# Side-chain swaps in a nanobody against a helix-turn-helix protein

The target was a helix-turn-helix protein from Sphingomonadaceae.

Target sequence: MALKDLKGSVFSVSEDLIEDIVRSYVRYDSDEKSIVMTPEAASLSNKVKVLVYLTANEGWPYVIDDYTVQPLAPKDMEAPLGMKGGSLRPTLRALEADNFIRKMGSGYRVIAANLAKVKSHLGSGK

Starting nanobody, numbered sequentially along the chain: QVQLVESGGGLVQPGGSLRLSCVDSRSTFGLDTKNWYRQAPGKERELVAALGWNGGTYYADSVKGRFTISRDNAKNTVYLQMRDLKPEDTAVYYCNLMLFSPDGVDPWGQGTQVTVSS

The predicted pose of the binder on its target:
């Protein structure tokens, strides 16, 4: 067994889990390298909208070869989400308090270990 | 529909304490985040404290060490314990839930006035 057989992204989020969470709410534009929220996403609560977007950010390696996921800074999330800083930053604080996201430098990424719980609750409604 | 009712505000001297309460008419919190905001006259509303579904917390720098957010799930109530109050803490305090729902608008309470004055 070679050491390369032991390498893997234990922190990678599975494609299926990402798709289950985001499929109704995002589309990837690989030409612009952007995540576009669908009209269906407009009705999401702020917390779910932000979490869906950050979850979709984890999906880039499945869309673009050799893509390394980058944490997203609040200033770069405002326009795609249609959220001003006054709504976005408190939402990020709440998601951080929930342990759904972690700050990494100036940006945020989802905490993969909790995404299965996210999926189960999105199916519950209310 | 969710209704949030705040109480516990009032007039208090500097250095005093108050405990705000917020009763949530729903029976389930799920993965919702429970928040306290405040708004002073002429200022934008600001997040003061947040309590995550698993017990994690956030506090604004201006209140760290003086304010504590907590909950009693049996009573569907979230609390904000405020100690060492300062004139700068004077504001209307609002309870808010950030819902974990595929649809819905985050509910807000009506607000409760806190005035810190000699």
């Amino acid at each position: 067994m070679a050491l390369k057989d032991l390498k893997g992204s234990v922190f990678s989020v599975s494609e299926d889990l990402i798709e289950d969470i985001v499929r109704s709410y995002v589309r990837y534009d690989s030409d612009e390298k952007s995540i576009v929220m669908t009209p269906e996403a407009a009705s999401l609560s702020n917390k779910v909208k932000v979490l869906v977007y950050l979850t979709a950010n984890e999906g880039w390696p499945y869309v673009i070869d050799d893509y390394t996921v980058q944490p997203l800074a609040p200033k770069d999330m405002e326009a795609p989400l249609g959220m001003k800083g006054g709504s976005l930053r408190p939402t990020l604080r709440a998601l951080e308090a929930d342990n759904f996201i972690r700050k990494m430098g100036s940006g945020y990424r989802v905490i993969a270990a909790n995404l299965a719980k996210v999926k189960s609750h999105l199916g519950s409604g209310k | 529909q969710v209704q949030l009712v705040e109480s516990g505000g009032g007039l208090v001297q500097p250095g005093g304490s108050l405990r705000l309460s917020c009763v949530d008419s729903r029976s389930t919190f799920g993965l919702d985040t429970k928040n306290w905001y405040r708004q002073a006259p002429g200022k934008e509303r600001e997040l003061v404290a947040a309590l995550g579904w698993n017990g994690g917390t956030y506090y604004a720098d201006s209140v760290k060490g003086r304010f504590t957010i907590s909950r009693d799930n049996a009573k569907n109530t979230v609390y904000l314990q405020m100690r060492d109050l300062k004139p700068e803490d004077t504001a209307v305090y609002y309870c808010n839930l950030m819902l974990f729902s595929p649809d819905g608008v985050d509910p807000w309470g009506q607000g409760t006035q806190v005035t810190v004055s000699s």

All structures and binding outcomes below were computed, and none was measured by experiment.

## Round 1: L99V and P102L

The model indicated that L99V with P102L strengthened the interface. In the binder's CDR3 loop, V99 kept the backbone hydrogen bond to target S45. P102 had rested against target L122 and G125, whereas L102 lay against L44 and L122 and hydrogen-bonded through its backbone to S43. Binder S101 also gained a main-chain bond with target S45.

Leucine plausibly suited this hydrophobic patch, and removing proline freed a backbone amide, although neither swap was tested alone. Both entered the parent sequence, the base for subsequent swaps.

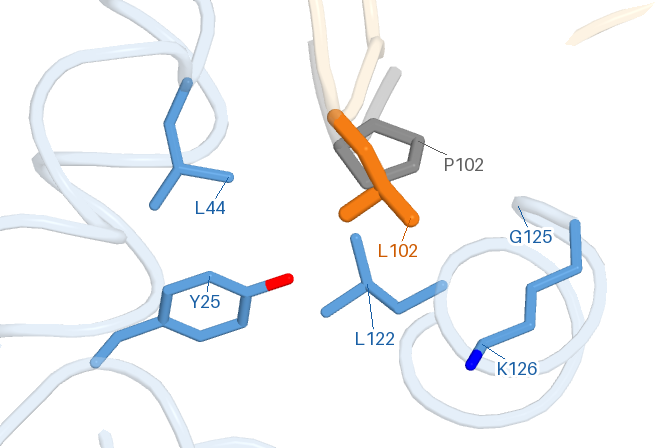
P102L, with the old side chain in gray, the new one in orange, and target Y25, L44, L122, G125 and K126 in blue. These views use one predicted model apiece and draw its polar contacts as dashes; the text goes by what most predictions agree on, which may be fewer bonds.

## Round 2: Y58D

The Y58D variant's predicted engagement with the target faded sharply. Y58, in CDR2, had lain against target R93, and the variant could not be placed reliably on the target. Aspartate complements arginine in charge, but apparently could not replace the broad surface of an aromatic ring. The parent sequence was kept.

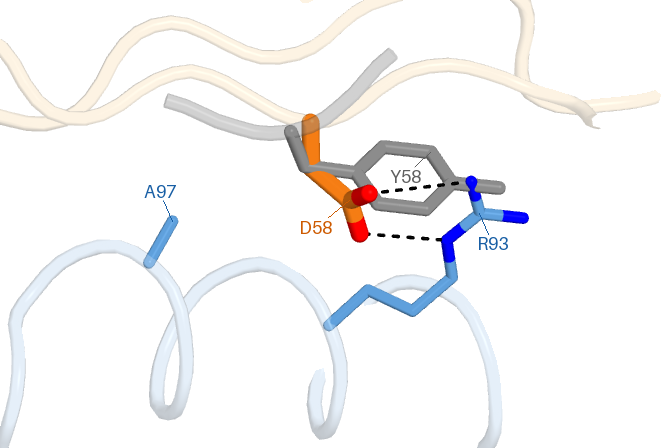
Y58D beside target R93 and A97.

## Round 3: T33S, S101I and D106G

With T33S, S101I and D106G, the binder was expected to bind far less avidly. T33, in CDR1, had hydrogen-bonded to target K47 and D98 while touching A94. In CDR3, S101 had bonded through its backbone to target S45, and D106 had grazed S45 and N46.

No dependable complex emerged, and the swaps were dropped. Serine retains threonine's hydroxyl but lacks the methyl group that may have positioned it, though the other swaps could also have been responsible.

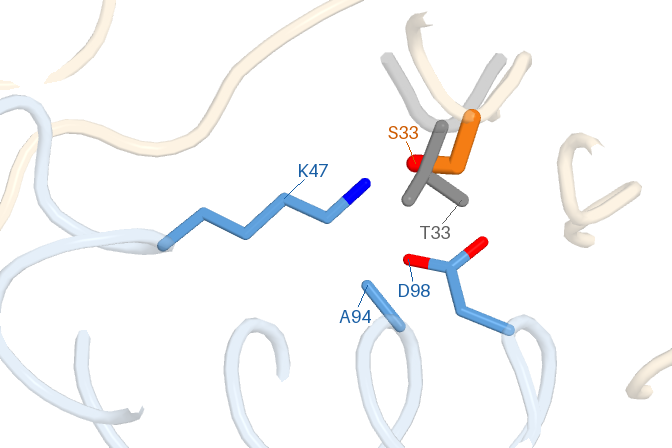
T33S, with the variant laid onto the earlier design's pose, near target K47, A94 and D98.

## Round 4: T33S, G56L and D103H

In silico, T33S, G56L and D103H greatly lowered affinity. The binding geometry became uncertain, leaving no new contacts to interpret. Binder G56 and D103 had only brushed target A97 and S43, respectively. The recurrence of T33S cast suspicion on it, but leucine could also have crowded the CDR2 glycine site. The parent sequence stood.

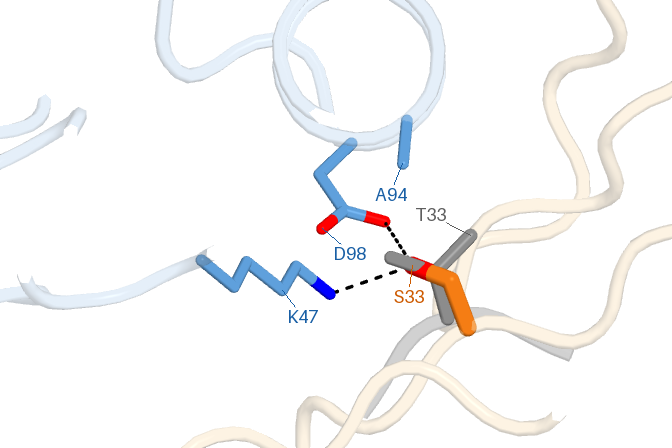
T33S with target K47, A94 and D98.

## Round 5: D103K

In the D103K variant, predicted recognition of the target was essentially intact. Aspartate and lysine each made only glancing contact with target S43, suggesting that charge mattered little at this CDR3 position. The swap was not adopted in this round.

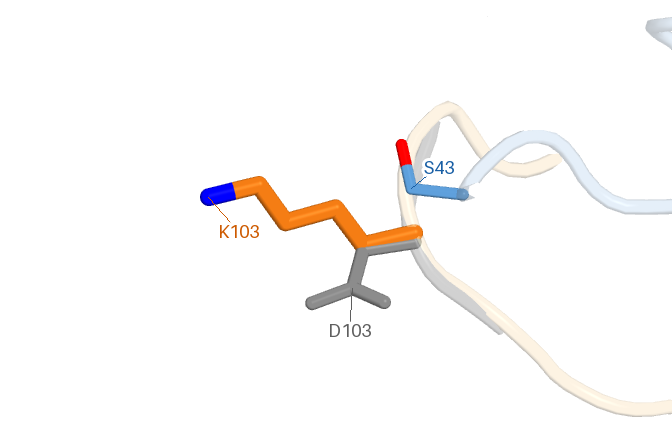
D103K next to target S43.

## Round 6: F29D, F100L and D103K

According to the model, F29D, F100L and D103K strengthened the interface. Binder F100 had sat among target K47, V48, L51, F100, V118, H121 and L122. The smaller L100 retained K47, V48 and H121 and added a backbone hydrogen bond to H121. Binder L102 reached target Y25, while binder M98 lost target A94.

Binder position 29 had no stable contact before or after, and K103 still skimmed target S43. Leucine may have let CDR3 settle more favorably, but an indirect effect of F29D could not be excluded. All three swaps joined the parent sequence.

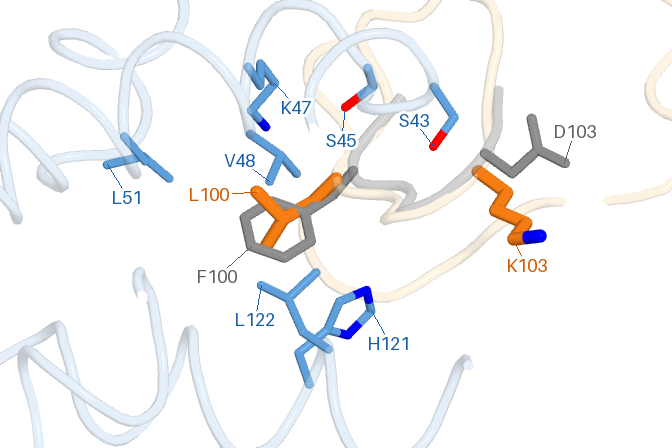
F100L and D103K with target S43, S45, K47, V48, L51, H121 and L122.

## Round 7: L100Y and G104D

With L100Y and G104D, modelled engagement fell steeply. Binder L100 had contacted target K47, V48 and H121, and binder G104 had shared a main-chain hydrogen bond with target S43. The variant had no trustworthy placement and was discarded. Either a bulkier, more polar residue at 100 or the loss of glycine's flexibility might have disturbed CDR3.

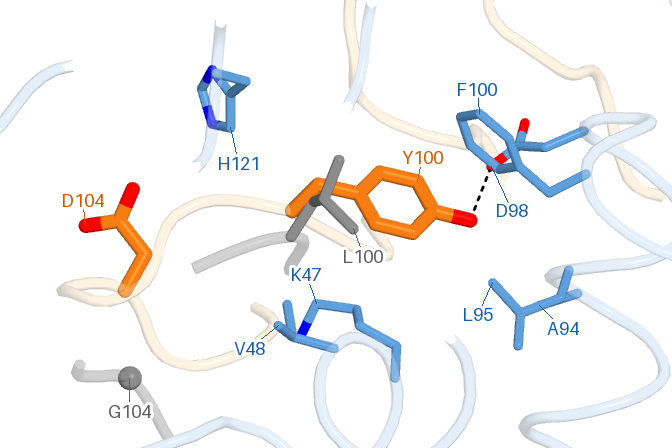
L100Y and G104D with target K47, V48, A94, L95, D98, F100 and H121.

## Round 8: L31H and W53L

Carrying L31H and W53L, the binder was predicted to bind much less avidly. In CDR1, H31 hydrogen-bonded to target H121 but gave up leucine's contacts with target F100 and K117 and its backbone bond to K47. In CDR2, L53 stayed against target D98 and F100 but lost K117 and the bond to the D98 backbone, which a leucine side chain cannot donate.

Binder L100 also shifted, losing its bond to target H121. Thinner packing around target K117 was a plausible cause, and neither swap was retained.

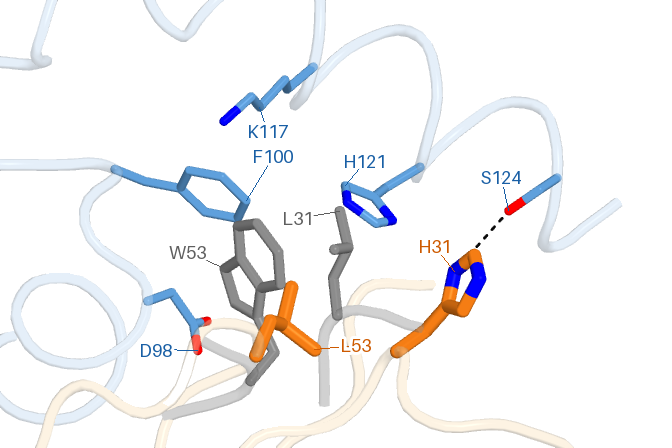
W53L and L31H with target D98, F100, K117, H121 and S124.

## Round 9: N35Y, G52S and L102M

Computed affinity dropped greatly with N35Y, G52S and L102M. Binder N35 had lightly touched target A94, binder G52 had skirted target A97 and D98, and binder L102 had nestled against target Y25, L44, L122 and K126. Larger residues at 35 and 52 may have lacked room, but without a credible complex the cause remained open. The parent sequence was unchanged.

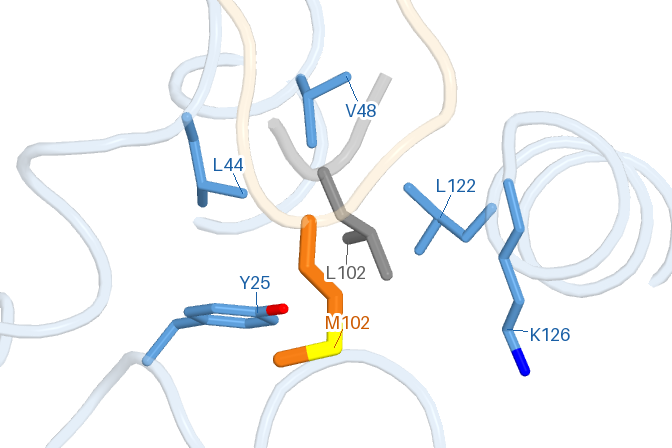
L102M among target Y25, L44, V48, L122 and K126.

## Round 10: G56P and Y58F

In the variant with G56P and Y58F, predicted recognition was poorer. Binder P56 made fuller contact with target A97 than glycine had, and F58 preserved the ring contact with target R93, but binder L31 lost target F100. Proline's rigid backbone or the missing tyrosine hydroxyl could have accounted for the decline. Both swaps were set aside.

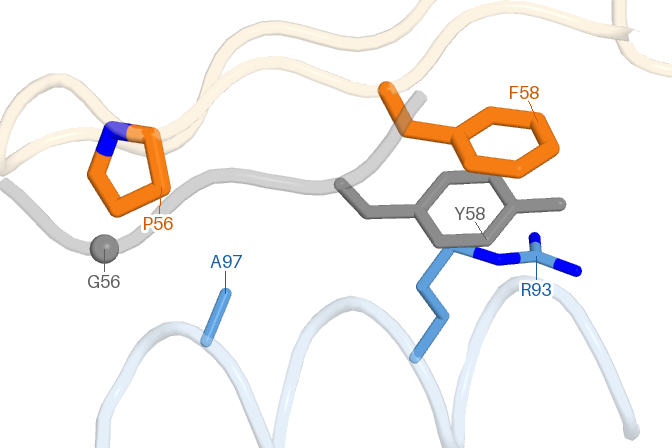
Y58F and G56P beside target R93 and A97.

## Round 11: G30S

The model found that G30S strengthened the interface. G30, in CDR1, had made no consistent contact, and serine only grazed target H121, while binder L31 lost contact with target F100. These changes did not explain the gain, although serine may have steadied the loop by restricting its backbone. G30S entered the parent sequence.

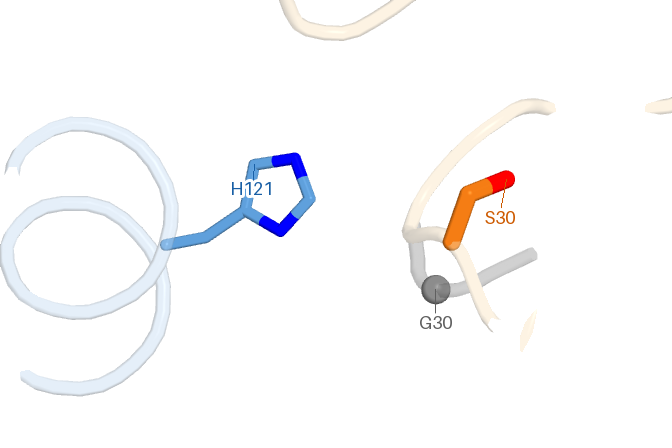
G30S near target H121.

## Round 12: T33I and L102I

Engagement likely faded severely in the modelled variant with T33I and L102I. No reliable binding mode was found. Binder L102 had lain against target Y25, L44 and L122, and isoleucine preserved its hydrophobic character. At binder position 33, however, isoleucine removed the hydroxyl that had bonded to target K47 and D98, making T33I the likelier cause. Neither swap was kept.

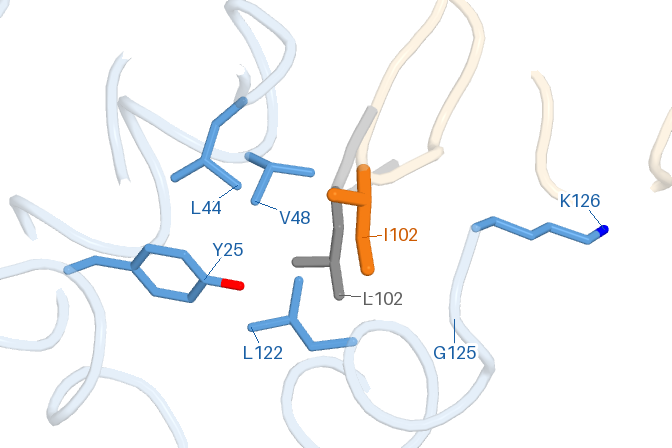
L102I with target Y25, L44, V48, L122, G125 and K126.

## Round 13: D29L and G56N

With D29L and G56N, the binder was expected to hold the target far less avidly. Binder position 29 still lacked a lasting contact. N56 pressed against target A97, which glycine had only brushed, and hydrogen-bonded to its backbone, while binder G104 lost its main-chain bond with target S43. The contacts did not readily explain so large a loss, which may have reflected altered loop conformations. The parent sequence was retained.

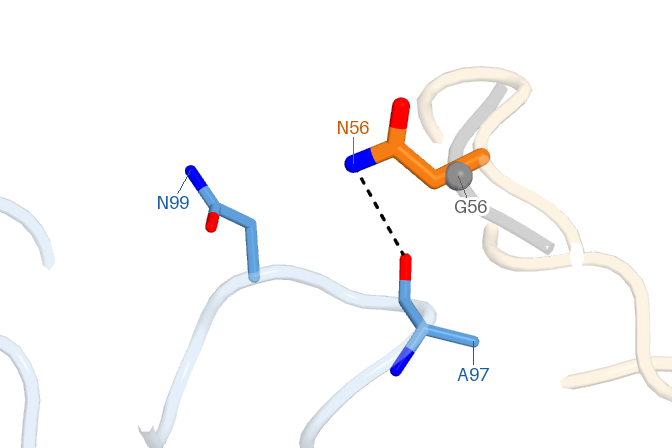
G56N beside target A97 and N99.

## Round 14: L102F

In silico, L102F left affinity about the same. The ring kept leucine's contacts with target Y25, L44 and L122 and added V48. However, the backbone bond to target S43 disappeared, as did binder S101's bonds to target S45, while binder M98 gained one to target K47. The gains and losses appeared to cancel, and leucine stayed.

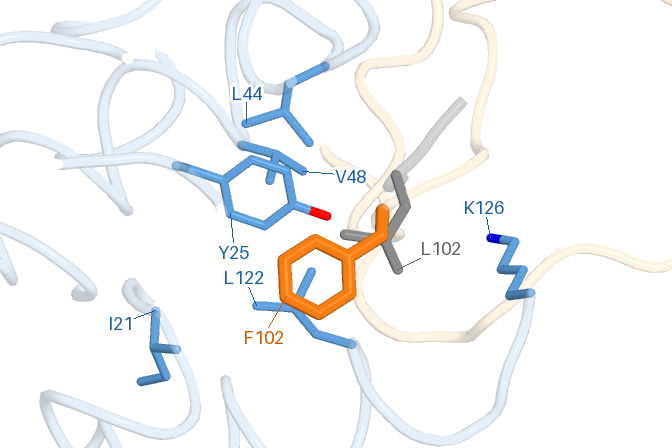
L102F among target I21, Y25, L44, V48, L122 and K126.

## Round 15: L31H, L100N and S101R

In the variant with L31H, L100N and S101R, computed recognition was far poorer. The binder had no well-defined position on the target. Its L31 and L100 had both lain against target H121, and S101 had bonded to target S45. Replacing both leucines with polar residues plausibly undermined packing, although the bulky arginine may have contributed. The swaps were rejected.

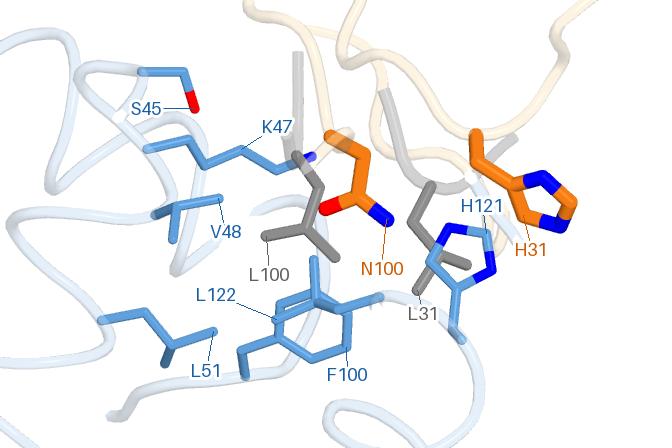
L100N and L31H with target S45, K47, V48, L51, F100, H121 and L122.

## Round 16: Y58D, L100W and G104F

The model indicated that Y58D, L100W and G104F weakened the interface. Binder D58 formed a salt bridge with target R93 in place of tyrosine's packing and hydrogen bond. W100 reached target L51, L95 and F100 but left H121, and F104 kept the main-chain bond with target S43.

Binder W53 and D106 gained hydrogen bonds to target D98 and N46, respectively. Against that, binder T33 lost its bond to D98, and binder L31 and L47 lost target K117 and R93. The new contacts apparently did not make up for those displaced, and the parent sequence stood.

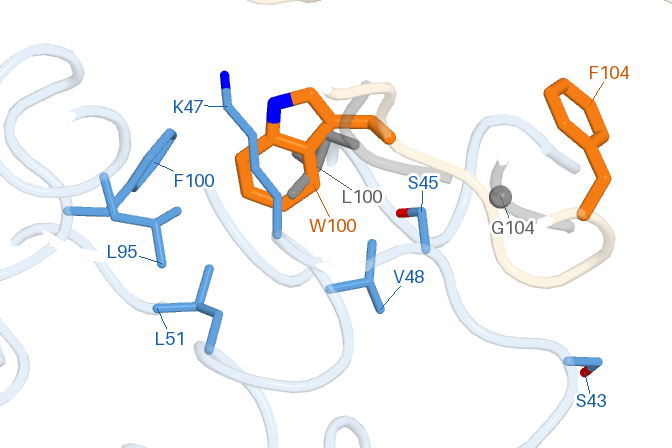
L100W and G104F with target S43, S45, K47, V48, L51, L95 and F100.

## Round 17: L102I

The L102I variant's predicted engagement remained steady. Isoleucine kept target L44, L122 and the backbone bond to S43, and exchanged Y25 for packing and a main-chain bond with K126. This tolerance pointed to T33I as the main liability in round 12. The parent sequence kept L102.

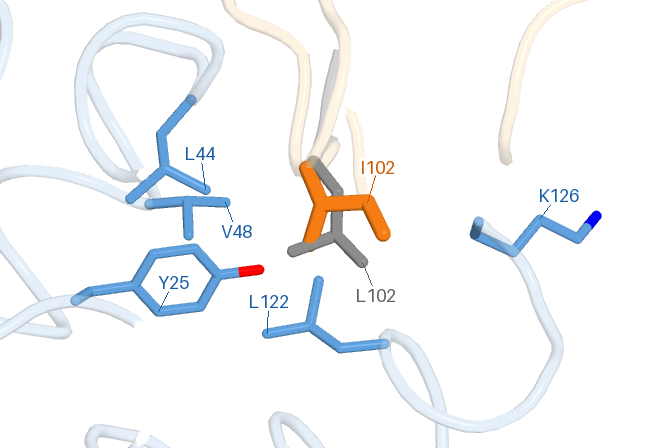
L102I among target Y25, L44, V48, L122 and K126.

## Round 18: L31H, L100Y and L102Q

With L31H, L100Y and L102Q, the binder was predicted to bind far less avidly. H31 lost leucine's hold on target K47, K117 and H121. Y100 reached target L51, L95 and F100 and hydrogen-bonded to D98, but gave up V48 and the bond to H121. Q102 kept target L44 and bonded to the L122 backbone, losing the packing against Y25 and L122.

Binder W53 also lost target K117 and its bond to the D98 backbone. The new polar bonds seemed a poor exchange for the leucines' contacts, and the swaps were dropped.

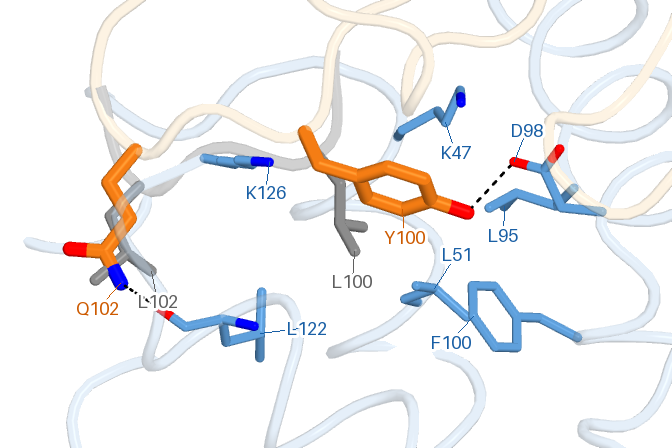
L100Y and L102Q with target K47, L51, L95, D98, F100, L122 and K126.

## The resulting design

The best design was the parent sequence from round 11, carrying F29D, G30S, L99V, F100L, P102L and D103K. Its interface was predicted with confidence and ranked far above that of the starting nanobody.

Final sequence: QVQLVESGGGLVQPGGSLRLSCVDSRSTDSLDTKNWYRQAPGKERELVAALGWNGGTYYADSVKGRFTISRDNAKNTVYLQMRDLKPEDTAVYYCNLMVLSLKGVDPWGQGTQVTVSS

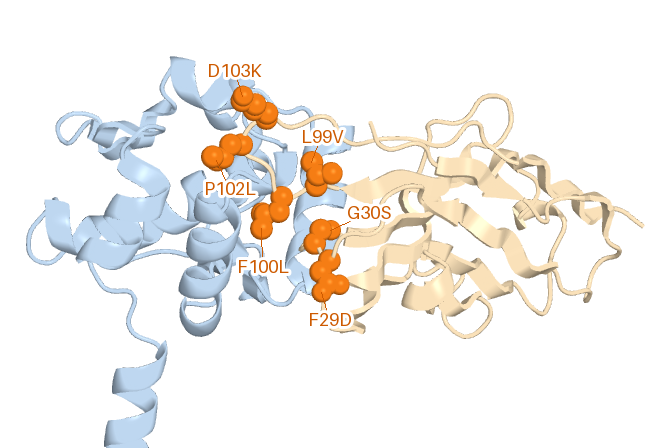
The final complex, with the target in pale blue, the binder in pale orange and side chains that differ from the start as orange spheres.

## What the target wants from a binder

The predictions favored threonine at binder position 33, bonding to target K47 and D98, together with L31 and W53 against target K117 and tyrosine at 58 against target R93. Serine was preferred to glycine at 30. Binder Y37, L47 and M98 covered target P90 but were never varied.

In CDR3, the predictions favored leucine at 100 against target K47, V48 and H121, and a hydrophobic residue at 102 against target L44 and L122, where leucine, isoleucine and phenylalanine performed alike. The loop's backbone bonded to target S43 and S45, while binder position 103 accepted either charge.

The clearest swaps to avoid were Y58D and, by inference, T33I. Variants with T33S, L31H, a replacement for G56, or asparagine, tyrosine or tryptophan at 100 also fared worse, though always alongside other swaps. Added contacts often brought no predicted benefit when existing packing or hydrogen bonds were lost with them.